# Fitting a helical minibinder to ferrous iron transport protein A

The binder covers a mixed surface on ferrous iron transport protein A from Rhodospirillales: a glycine-containing loop near the N-terminus, short stretches of strand, and neighbouring helical turns. The patch offers nonpolar side chains, accessible backbone and a few polar groups.

Target sequence: MDAFSAGVGAFPLMLASEGERVRVVAIGGGQGVNRKLCDLGLIPGCELMVISRNPGGQMIVGRDDLRLALGTGMAHRVMVVRLSDAPHGEGGR

Starting sequence of the 65-residue minibinder: SPPELSEEAKEMVRMMRRFYTRVIRAEAKARGEEISEEEVRERVKRRLEQHGLGEVFDAVEAEEQ

Predicted complex (target, then binder):
Amino acid sequence: MDAFSAGVGAFPLMLASEGERVRVVAIGGGQGVNRKLCDLGLIPGCELMVISRNPGGQMIVGRDDLRLALGTGMAHRVMVVRLSDAPHGEGGR
Amino acid sequence: SPPELSEEAKEMVRMMRRFYTRVIRAEAKARGEEISEEEVRERVKRRLEQHGLGEVFDAVEAEEQ
Repeated sequence: MDAFSAGVGAFPLMLASEGERVRVVAIGGGQGVNRKLCDLGLIPGCELMVISRNPGGQMIVGRDDLRLALGTGMAHRVMVVRLSDAPHGEGGR
Repeated sequence: SPPELSEEAKEMVRMMRRFYTRVIRAEAKARGEEISEEEVRERVKRRLEQHGLGEVFDAVEAEEQ
């Protein structure tokens, strides 16, 4: 039982599809980027949904009732795991 | 030429490489498995290929030689 095999399943938030629900498992990058991510509450354990992706790579993610716009400078530095397509017994669709 | 178009992709691959390397080594250590650096690199590359980033990985590796 390797509850943490999610580590090899992790991928950059930038590669997540619209509608995916993900959990942050790591953030990387320079001190300024990490500070901005922390100010937005994007830290390990945080759960997000990808709301939209814009041309040019900006994306909108949802955290609870908040919506956050992330540029490529932030989105490619956030490692996430897919929470699954079965979020709470509503089925695997 | 568009090497600047790939600069963010290379940075992303370097982060993914760093992340997967740590995870693969930690899992091998937890299992008592000895794993060579070459095998770690091959497993990391396979993960990058699953995301369509194998060529970017090769480019990053070549630049660092």

The binder's first helix lies across this patch, presenting Glu8, Glu11, Met12, Met15, Met16, Phe19, Tyr20 and Val23, while its second helix supplies Arg47 and His51. Every structure and every effect on binding described here is computed, not measured. Each step mutates the parent sequence, meaning the best design so far, and all mutations are in the binder.

## Along the first helix

Q: In step 1, what do E8H and F19S do to the starting design?

A: They are predicted to impair binding. In the parent, Glu8 hydrogen-bonds to the target's Thr72, and Phe19 rests against the target's Gly7, Ala10, Val25, Ala26 and Met79. The variant cannot be placed reliably on the target. Serine probably covers too little of that nonpolar patch, though either mutation could contribute.

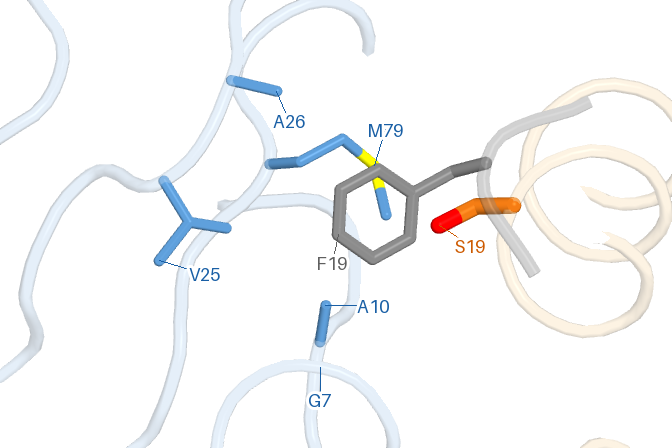
F19S, with the old side chain in gray, the new one in orange, and target residues Gly7, Ala10, Val25, Ala26 and Met79 in blue. Throughout, dashed lines are the polar contacts of just the one model drawn; the text goes by what most predictions agree on, which may be fewer bonds.

Q: Step 2 shortens an acidic side chain with E8D. What follows?

A: The mutation is predicted to be tolerated, with no clear change. Asp8 keeps the hydrogen bond to the target's Thr72, while its packing shifts from that threonine to the target's His76. Either length apparently serves, and the parent sequence keeps Glu8.

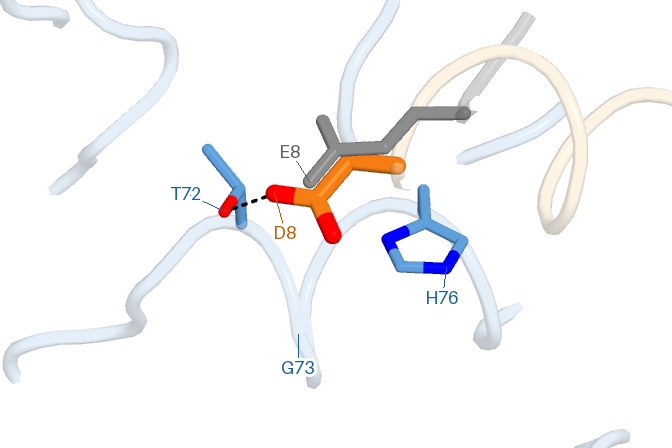
E8D beside target residues Thr72, Gly73 and His76.

Q: How do M15R and R47W fare in step 3?

A: This pair is predicted to be damaging. The parent's Met15 lies against the target's Gly28, Arg77 and Met79, and its Arg47 hydrogen-bonds to the backbone of target Val8. No dependable binding arrangement emerges afterwards. Arginine at position 15 may repel the target's Arg77, and tryptophan at 47 may be unable to reproduce the backbone bond.

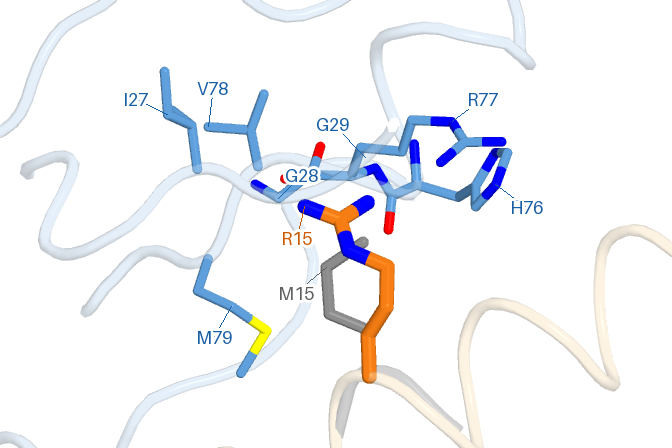
M15R overlaid on the parent's pose, near target residues Gly28, Arg77 and Met79.

Q: Step 4 makes F19I alone. How does isoleucine compare with phenylalanine?

A: It is predicted to impair binding. The parent's ring spans the target's loop, at Gly7 and Ala10, and its strands, at Val25, Ala26 and Met79. With isoleucine, the binder's placement becomes uncertain. Both side chains are nonpolar, so this site seems to ask for size or a flat shape as well.

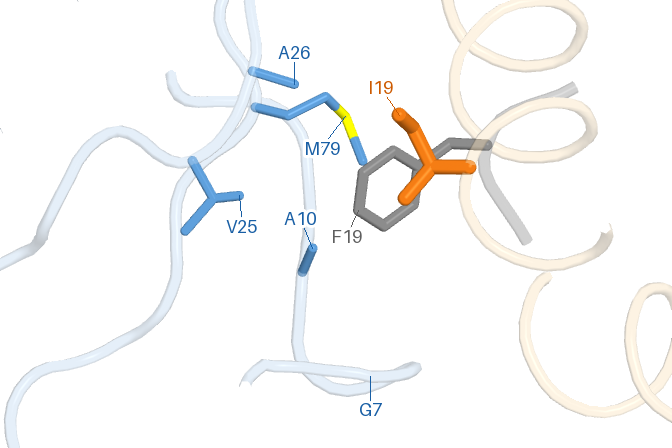
F19I among target residues Gly7, Ala10, Val25, Ala26 and Met79.

Q: What comes of M15W with H51L in step 5?

A: Binding is predicted to improve greatly, and this becomes the parent sequence. Trp15 retains methionine's contacts with the target's Gly28, Arg77 and Met79, extends to its Ala26 and Ile27, and hydrogen-bonds to its Arg77 backbone. An indole offers a broad face and an NH donor, which plausibly suits a surface with exposed backbone.

On the second helix, Leu51 touches the target's Phe11 but gives up histidine's contact with target Leu15. The binder's Arg47 now also packs against target Gly9 and bonds to the backbone there and at Ala10. Neither mutation is tested alone, so the gain belongs to the pair.

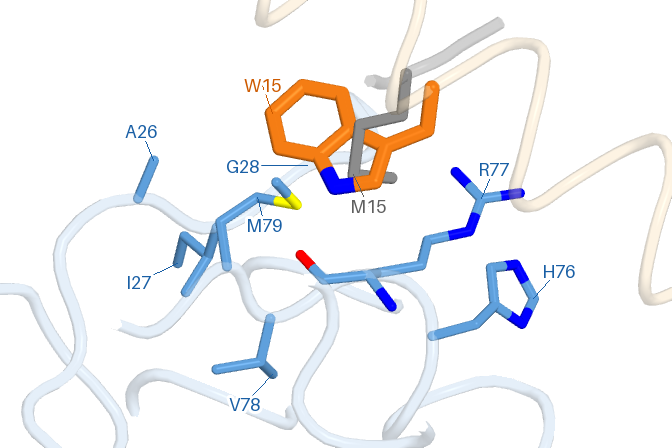
M15W with target residues Ala26, Ile27, Gly28, Arg77 and Met79.

## Around the target's N-terminal loop

Q: Step 6 introduces M12D and V23N. What is the effect?

A: The predicted damage is large. In the parent, Met12 nestles against the target's Pro12, Met14 and His76, while Val23 meets the target's Gly7 and Val8. The variant has no trustworthy bound model. Both mutations put polar groups into largely nonpolar contacts, where shedding water is probably costly.

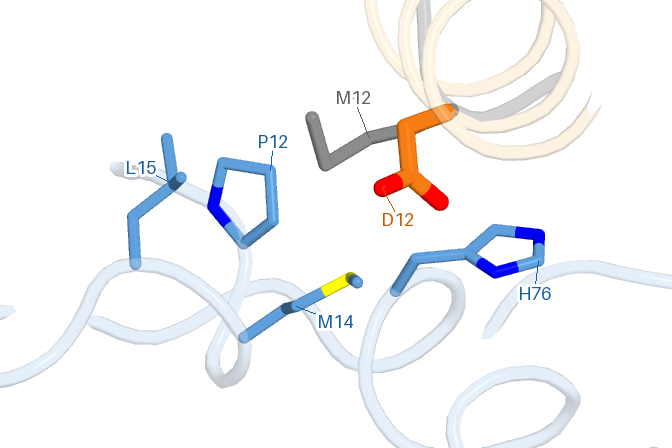
M12D overlaid on the parent's pose, with target residues Pro12, Met14, Leu15 and His76.

Q: What about Y20F with L51S in step 7?

A: Together they are predicted to impair binding severely. The parent's Tyr20 contacts the target's Val8, Ala10 and Met79 and hydrogen-bonds to the Ala10 backbone, while its Leu51 touches target Phe11. The new contacts cannot be read reliably. Phenylalanine lacks the hydroxyl and serine offers little nonpolar surface, so either loss might matter.

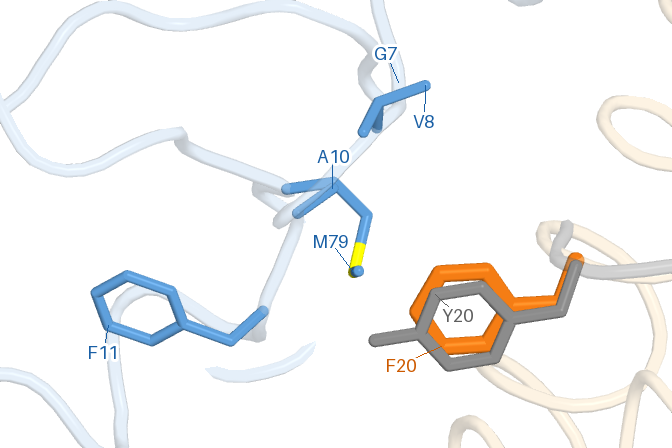
Y20F near target residues Val8, Ala10, Phe11 and Met79.

Q: Step 8 combines M12N and F19L. How does the design respond?

A: Binding is predicted to suffer greatly, and no convincing complex emerges. The binder gives up the methionine lying on the target's Pro12, Met14 and His76, and the ring lying on its Ala10, Ala26 and Met79. Leucine may share isoleucine's shortcoming, and asparagine may be too short and polar.

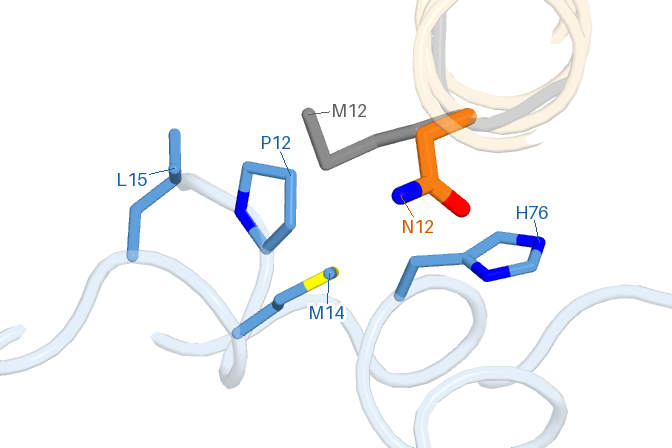
M12N overlaid on the parent's pose, beside target residues Pro12, Met14, Leu15 and His76.

Q: In step 9, what do F19H and E27F bring?

A: They are predicted to be very damaging, leaving the binder's position unresolved. The parent's Glu27 only grazes the target's Phe4 and Val8, whereas its Phe19 sits against the target's Ala10, Ala26 and Met79. That makes the smaller, more polar histidine ring the likelier cause, without clearing E27F.

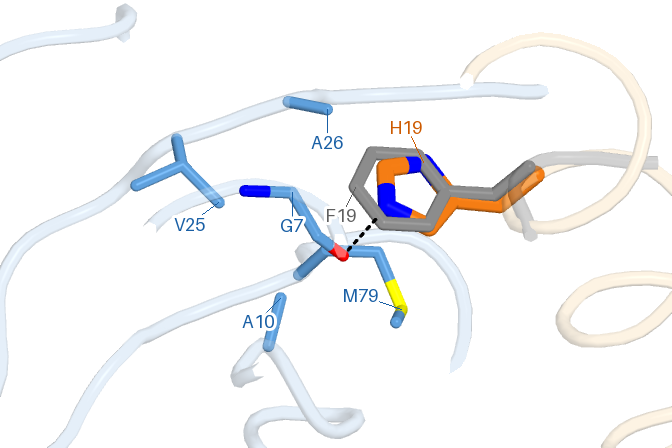
F19H facing target residues Ala10, Val25, Ala26 and Met79.

Q: Step 10 alters the second helix with R47D and L51F. What results?

A: A large impairment of binding is predicted. The parent's Arg47 hydrogen-bonds along the target backbone at Val8, Gly9 and Ala10, and its Leu51 meets target Phe11. The variant's geometry is uncertain, but aspartate is short and cannot donate those bonds, which is a plausible cause. The share due to L51F is unknown.

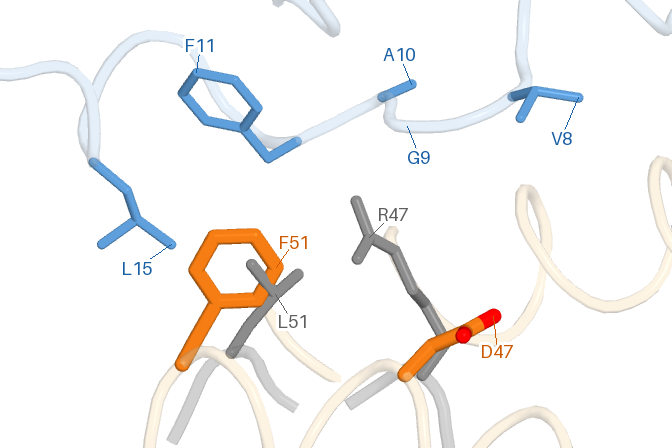
R47D and L51F with target residues Val8, Gly9, Ala10, Phe11 and Leu15.

## The start and middle of the first helix

Q: Step 11 replaces acidic residues through E8I and E11F. How does that turn out?

A: It is predicted to impair binding. Ile8 loses glutamate's hydrogen bond to target Thr72 and instead rests against the target's Met14, Thr72 and His76. Phe11 presses on the target's His76 and Arg77, which Glu11 only brushes. Elsewhere, binder Trp15 reaches target Val78, and binder Tyr20 leaves target Met79. These contacts do not clearly explain the result, a reminder that added packing guarantees nothing.

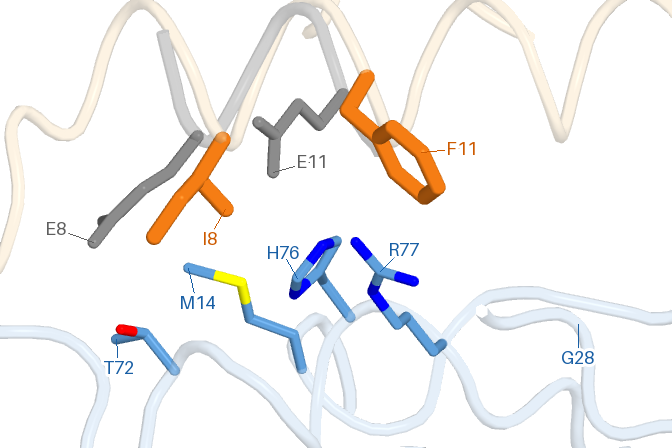
E8I and E11F near target residues Met14, Thr72, His76 and Arg77.

Q: What happens when step 12 pairs F19I with Y20F?

A: The combination is predicted to be highly damaging, with no well-defined complex. It removes the ring covering the target's Ala10, Ala26 and Met79, along with the hydroxyl that bonds to its Ala10 backbone. F19I is already unfavorable alone in step 4, and losing the hydroxyl may add to the cost.

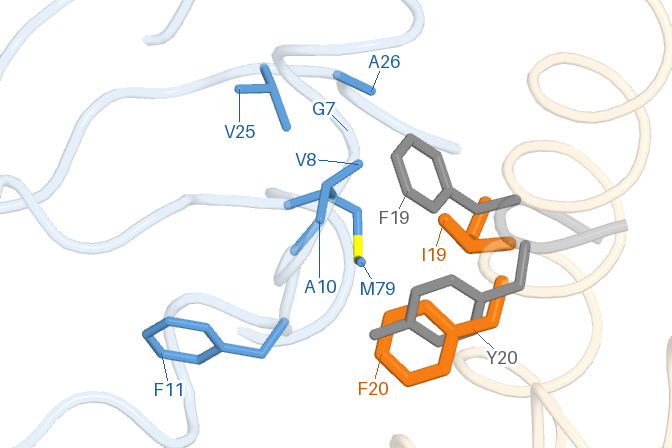
F19I and Y20F with target residues Val8, Ala10, Ala26 and Met79.

Q: Step 13 makes E4W and M12N. Where does that lead?

A: Predicted binding falls sharply. The parent's Glu4 sits in a loop with no lasting target contact, while its Met12 lies against the target's Pro12, Met14 and His76. The variant cannot be positioned with confidence. Suspicion falls mainly on M12N, which also appears in step 8, though it is not isolated.

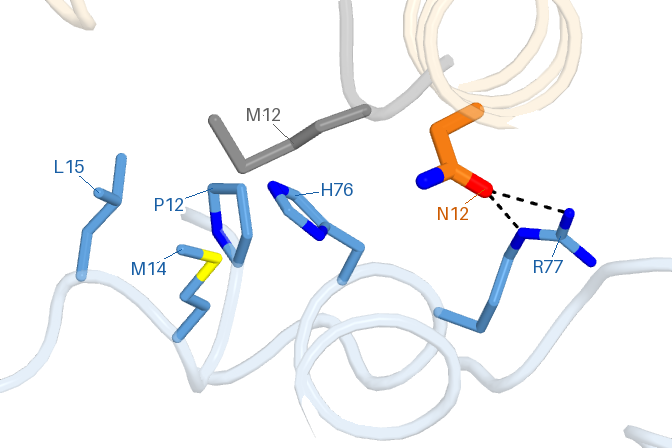
M12N among target residues Pro12, Met14, Leu15, His76 and Arg77.

Q: How do the tryptophans of step 14, E11W and F19W, perform?

A: They are predicted to be strongly advantageous, and both enter the parent sequence. Where Glu11 only skims the target's His76 and Arg77, Trp11 lies against its Gly28, Gly29 and Arg77. Trp19 keeps phenylalanine's contacts with the target's Ala10, Ala26 and Met79, adds its Val25, and hydrogen-bonds to its Gly7 backbone.

Binder Trp15 also gains target Val78. In exchange, binder Tyr20 loses target Met79, and binder Arg47 loses its packing against target Gly9 and its bond to target Ala10. Glycines leave backbone open to broad rings, which may explain the gain, but the two mutations' shares cannot be separated.

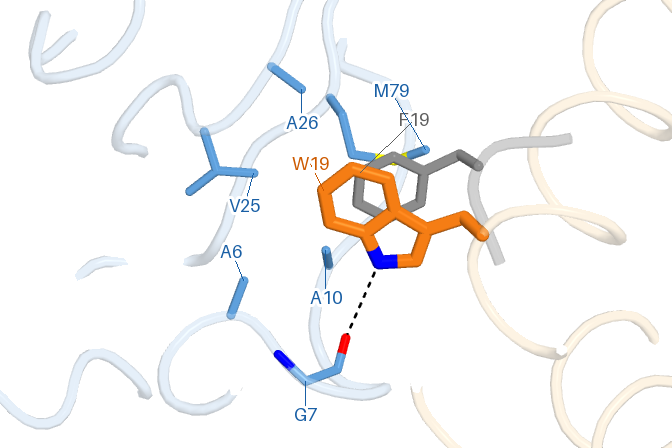
F19W with target residues Gly7, Ala10, Val25, Ala26 and Met79.

Q: What do M12Y and W19N do in step 15?

A: They are predicted to impair binding greatly, and the model finds no reliable placement. Asparagine is probably too small to replace Trp19, which stretches from the target's Gly7 backbone to its strands. Tyrosine may also fit poorly where flexible Met12 meets the target's Pro12, Met14 and His76.

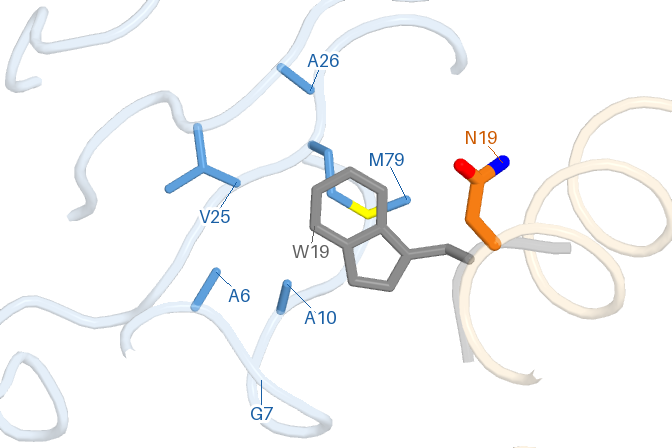
W19N overlaid on the parent's pose, near target residues Gly7, Ala10, Ala26 and Met79.

## Beside the target's Leu15 and His76

Q: Step 16 makes the single mutation L51Y. What difference does it make?

A: Predicted binding is essentially unchanged, so the parent sequence keeps Leu51. Both leucine and tyrosine contact the target's Phe11 and Leu15. The binder's Met12 and Met16 also pick up target Leu15, and its Glu8 packs against target Thr72, without clear benefit. Position 51 appears to have room for a ring.

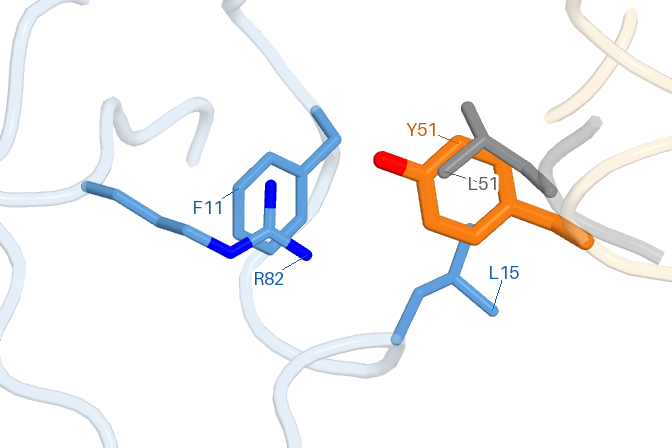
L51Y beside target residues Phe11, Leu15 and Arg82.

Q: What does A9T, on the first helix, do in step 17?

A: It is predicted to improve binding and is carried into the parent sequence. Ala9 has no persistent target contact, and Thr9 only just reaches the target's His76. New packing appears elsewhere: binder Glu8 with target Gly73, binder Arg47 with target Val8, and Leu53 of the binder's third helix with target Leu15. A subtle shift in seating is possible, but threonine's own contact does not explain the gain.

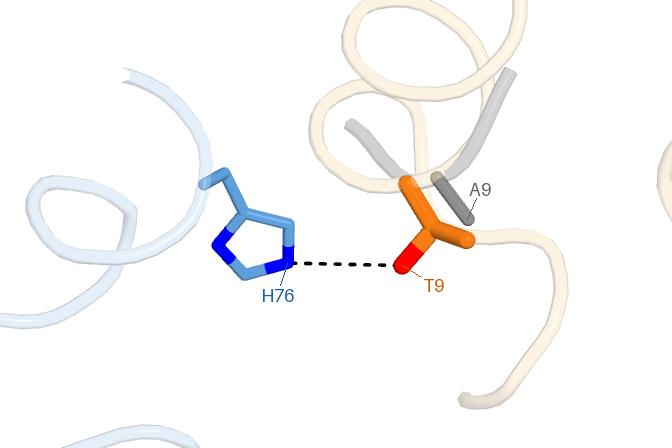
A9T next to target residue His76.

Q: In step 18, how do M12Y and E27S fare?

A: The pair is predicted to be severely damaging, and its bound arrangement is uncertain. The parent's Glu27 hardly meets the target's Gly7 and Val8, whereas its Met12 fits against the target's Pro12, Met14 and His76. A bulky, rigid tyrosine is the more plausible cause, although serine could also weaken the helix.

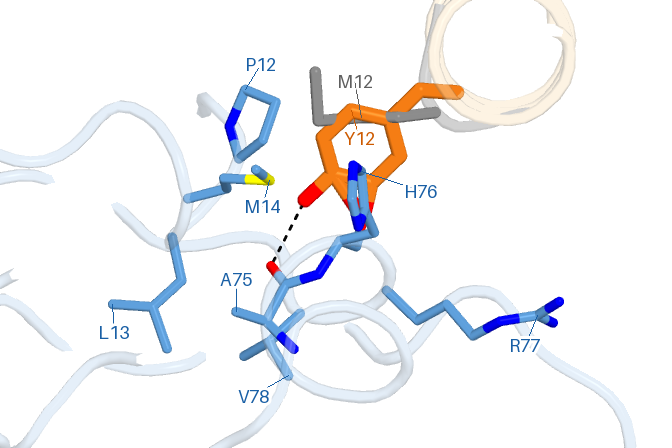
M12Y among target residues Pro12, Met14, His76 and Arg77.

## The interface as a whole

The best design is that of step 17, carrying A9T, E11W, M15W, F19W and H51L. It is predicted to bind far better than the starting design, and its interface is modelled with confidence.

Final sequence: SPPELSEETKWMVRWMRRWYTRVIRAEAKARGEEISEEEVRERVKRRLEQLGLGEVFDAVEAEEQ

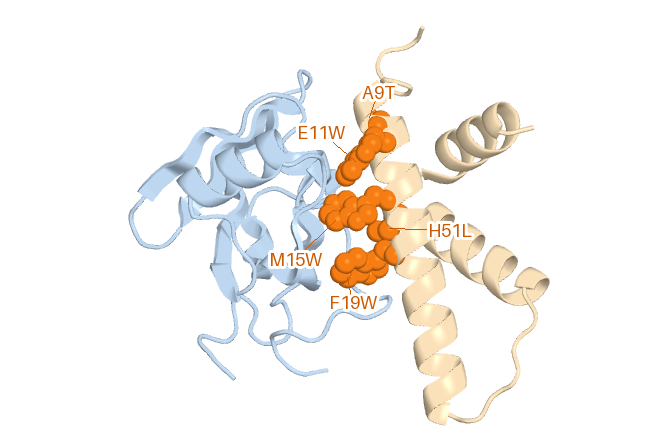
The final complex, with the target in pale blue, the binder in pale orange, and side chains that differ from the start as orange spheres.

The predictions favor a stripe of large aromatic residues on the binder's first helix. Trp11 covers the target's Gly28 and Gly29, while Trp15 and Trp19 lie on its strands and hydrogen-bond to its backbone at Arg77 and Gly7 respectively. Each tryptophan arrives with another mutation, so individual credit remains uncertain.

Around this stripe, the predictions favor a flexible, nonpolar methionine at binder position 12, with Met16 and Val23 completing the nonpolar face. They also favor keeping Tyr20 and Arg47 as hydrogen-bond donors to the backbone of the target's N-terminal loop. Binder position 51 accepts leucine or tyrosine, position 8 accepts either acidic residue, and position 9 prefers threonine to alanine.

The predictions disfavor designs with smaller or non-aromatic replacements for phenylalanine at 19, short polar residues or tyrosine at 12, arginine at 15, serine at 51, isoleucine at 8 together with phenylalanine at 11, or the loss of Tyr20 or Arg47. Apart from F19I, these warnings all come from paired mutations, and they are most persuasive at positions 12 and 19, where the pattern recurs.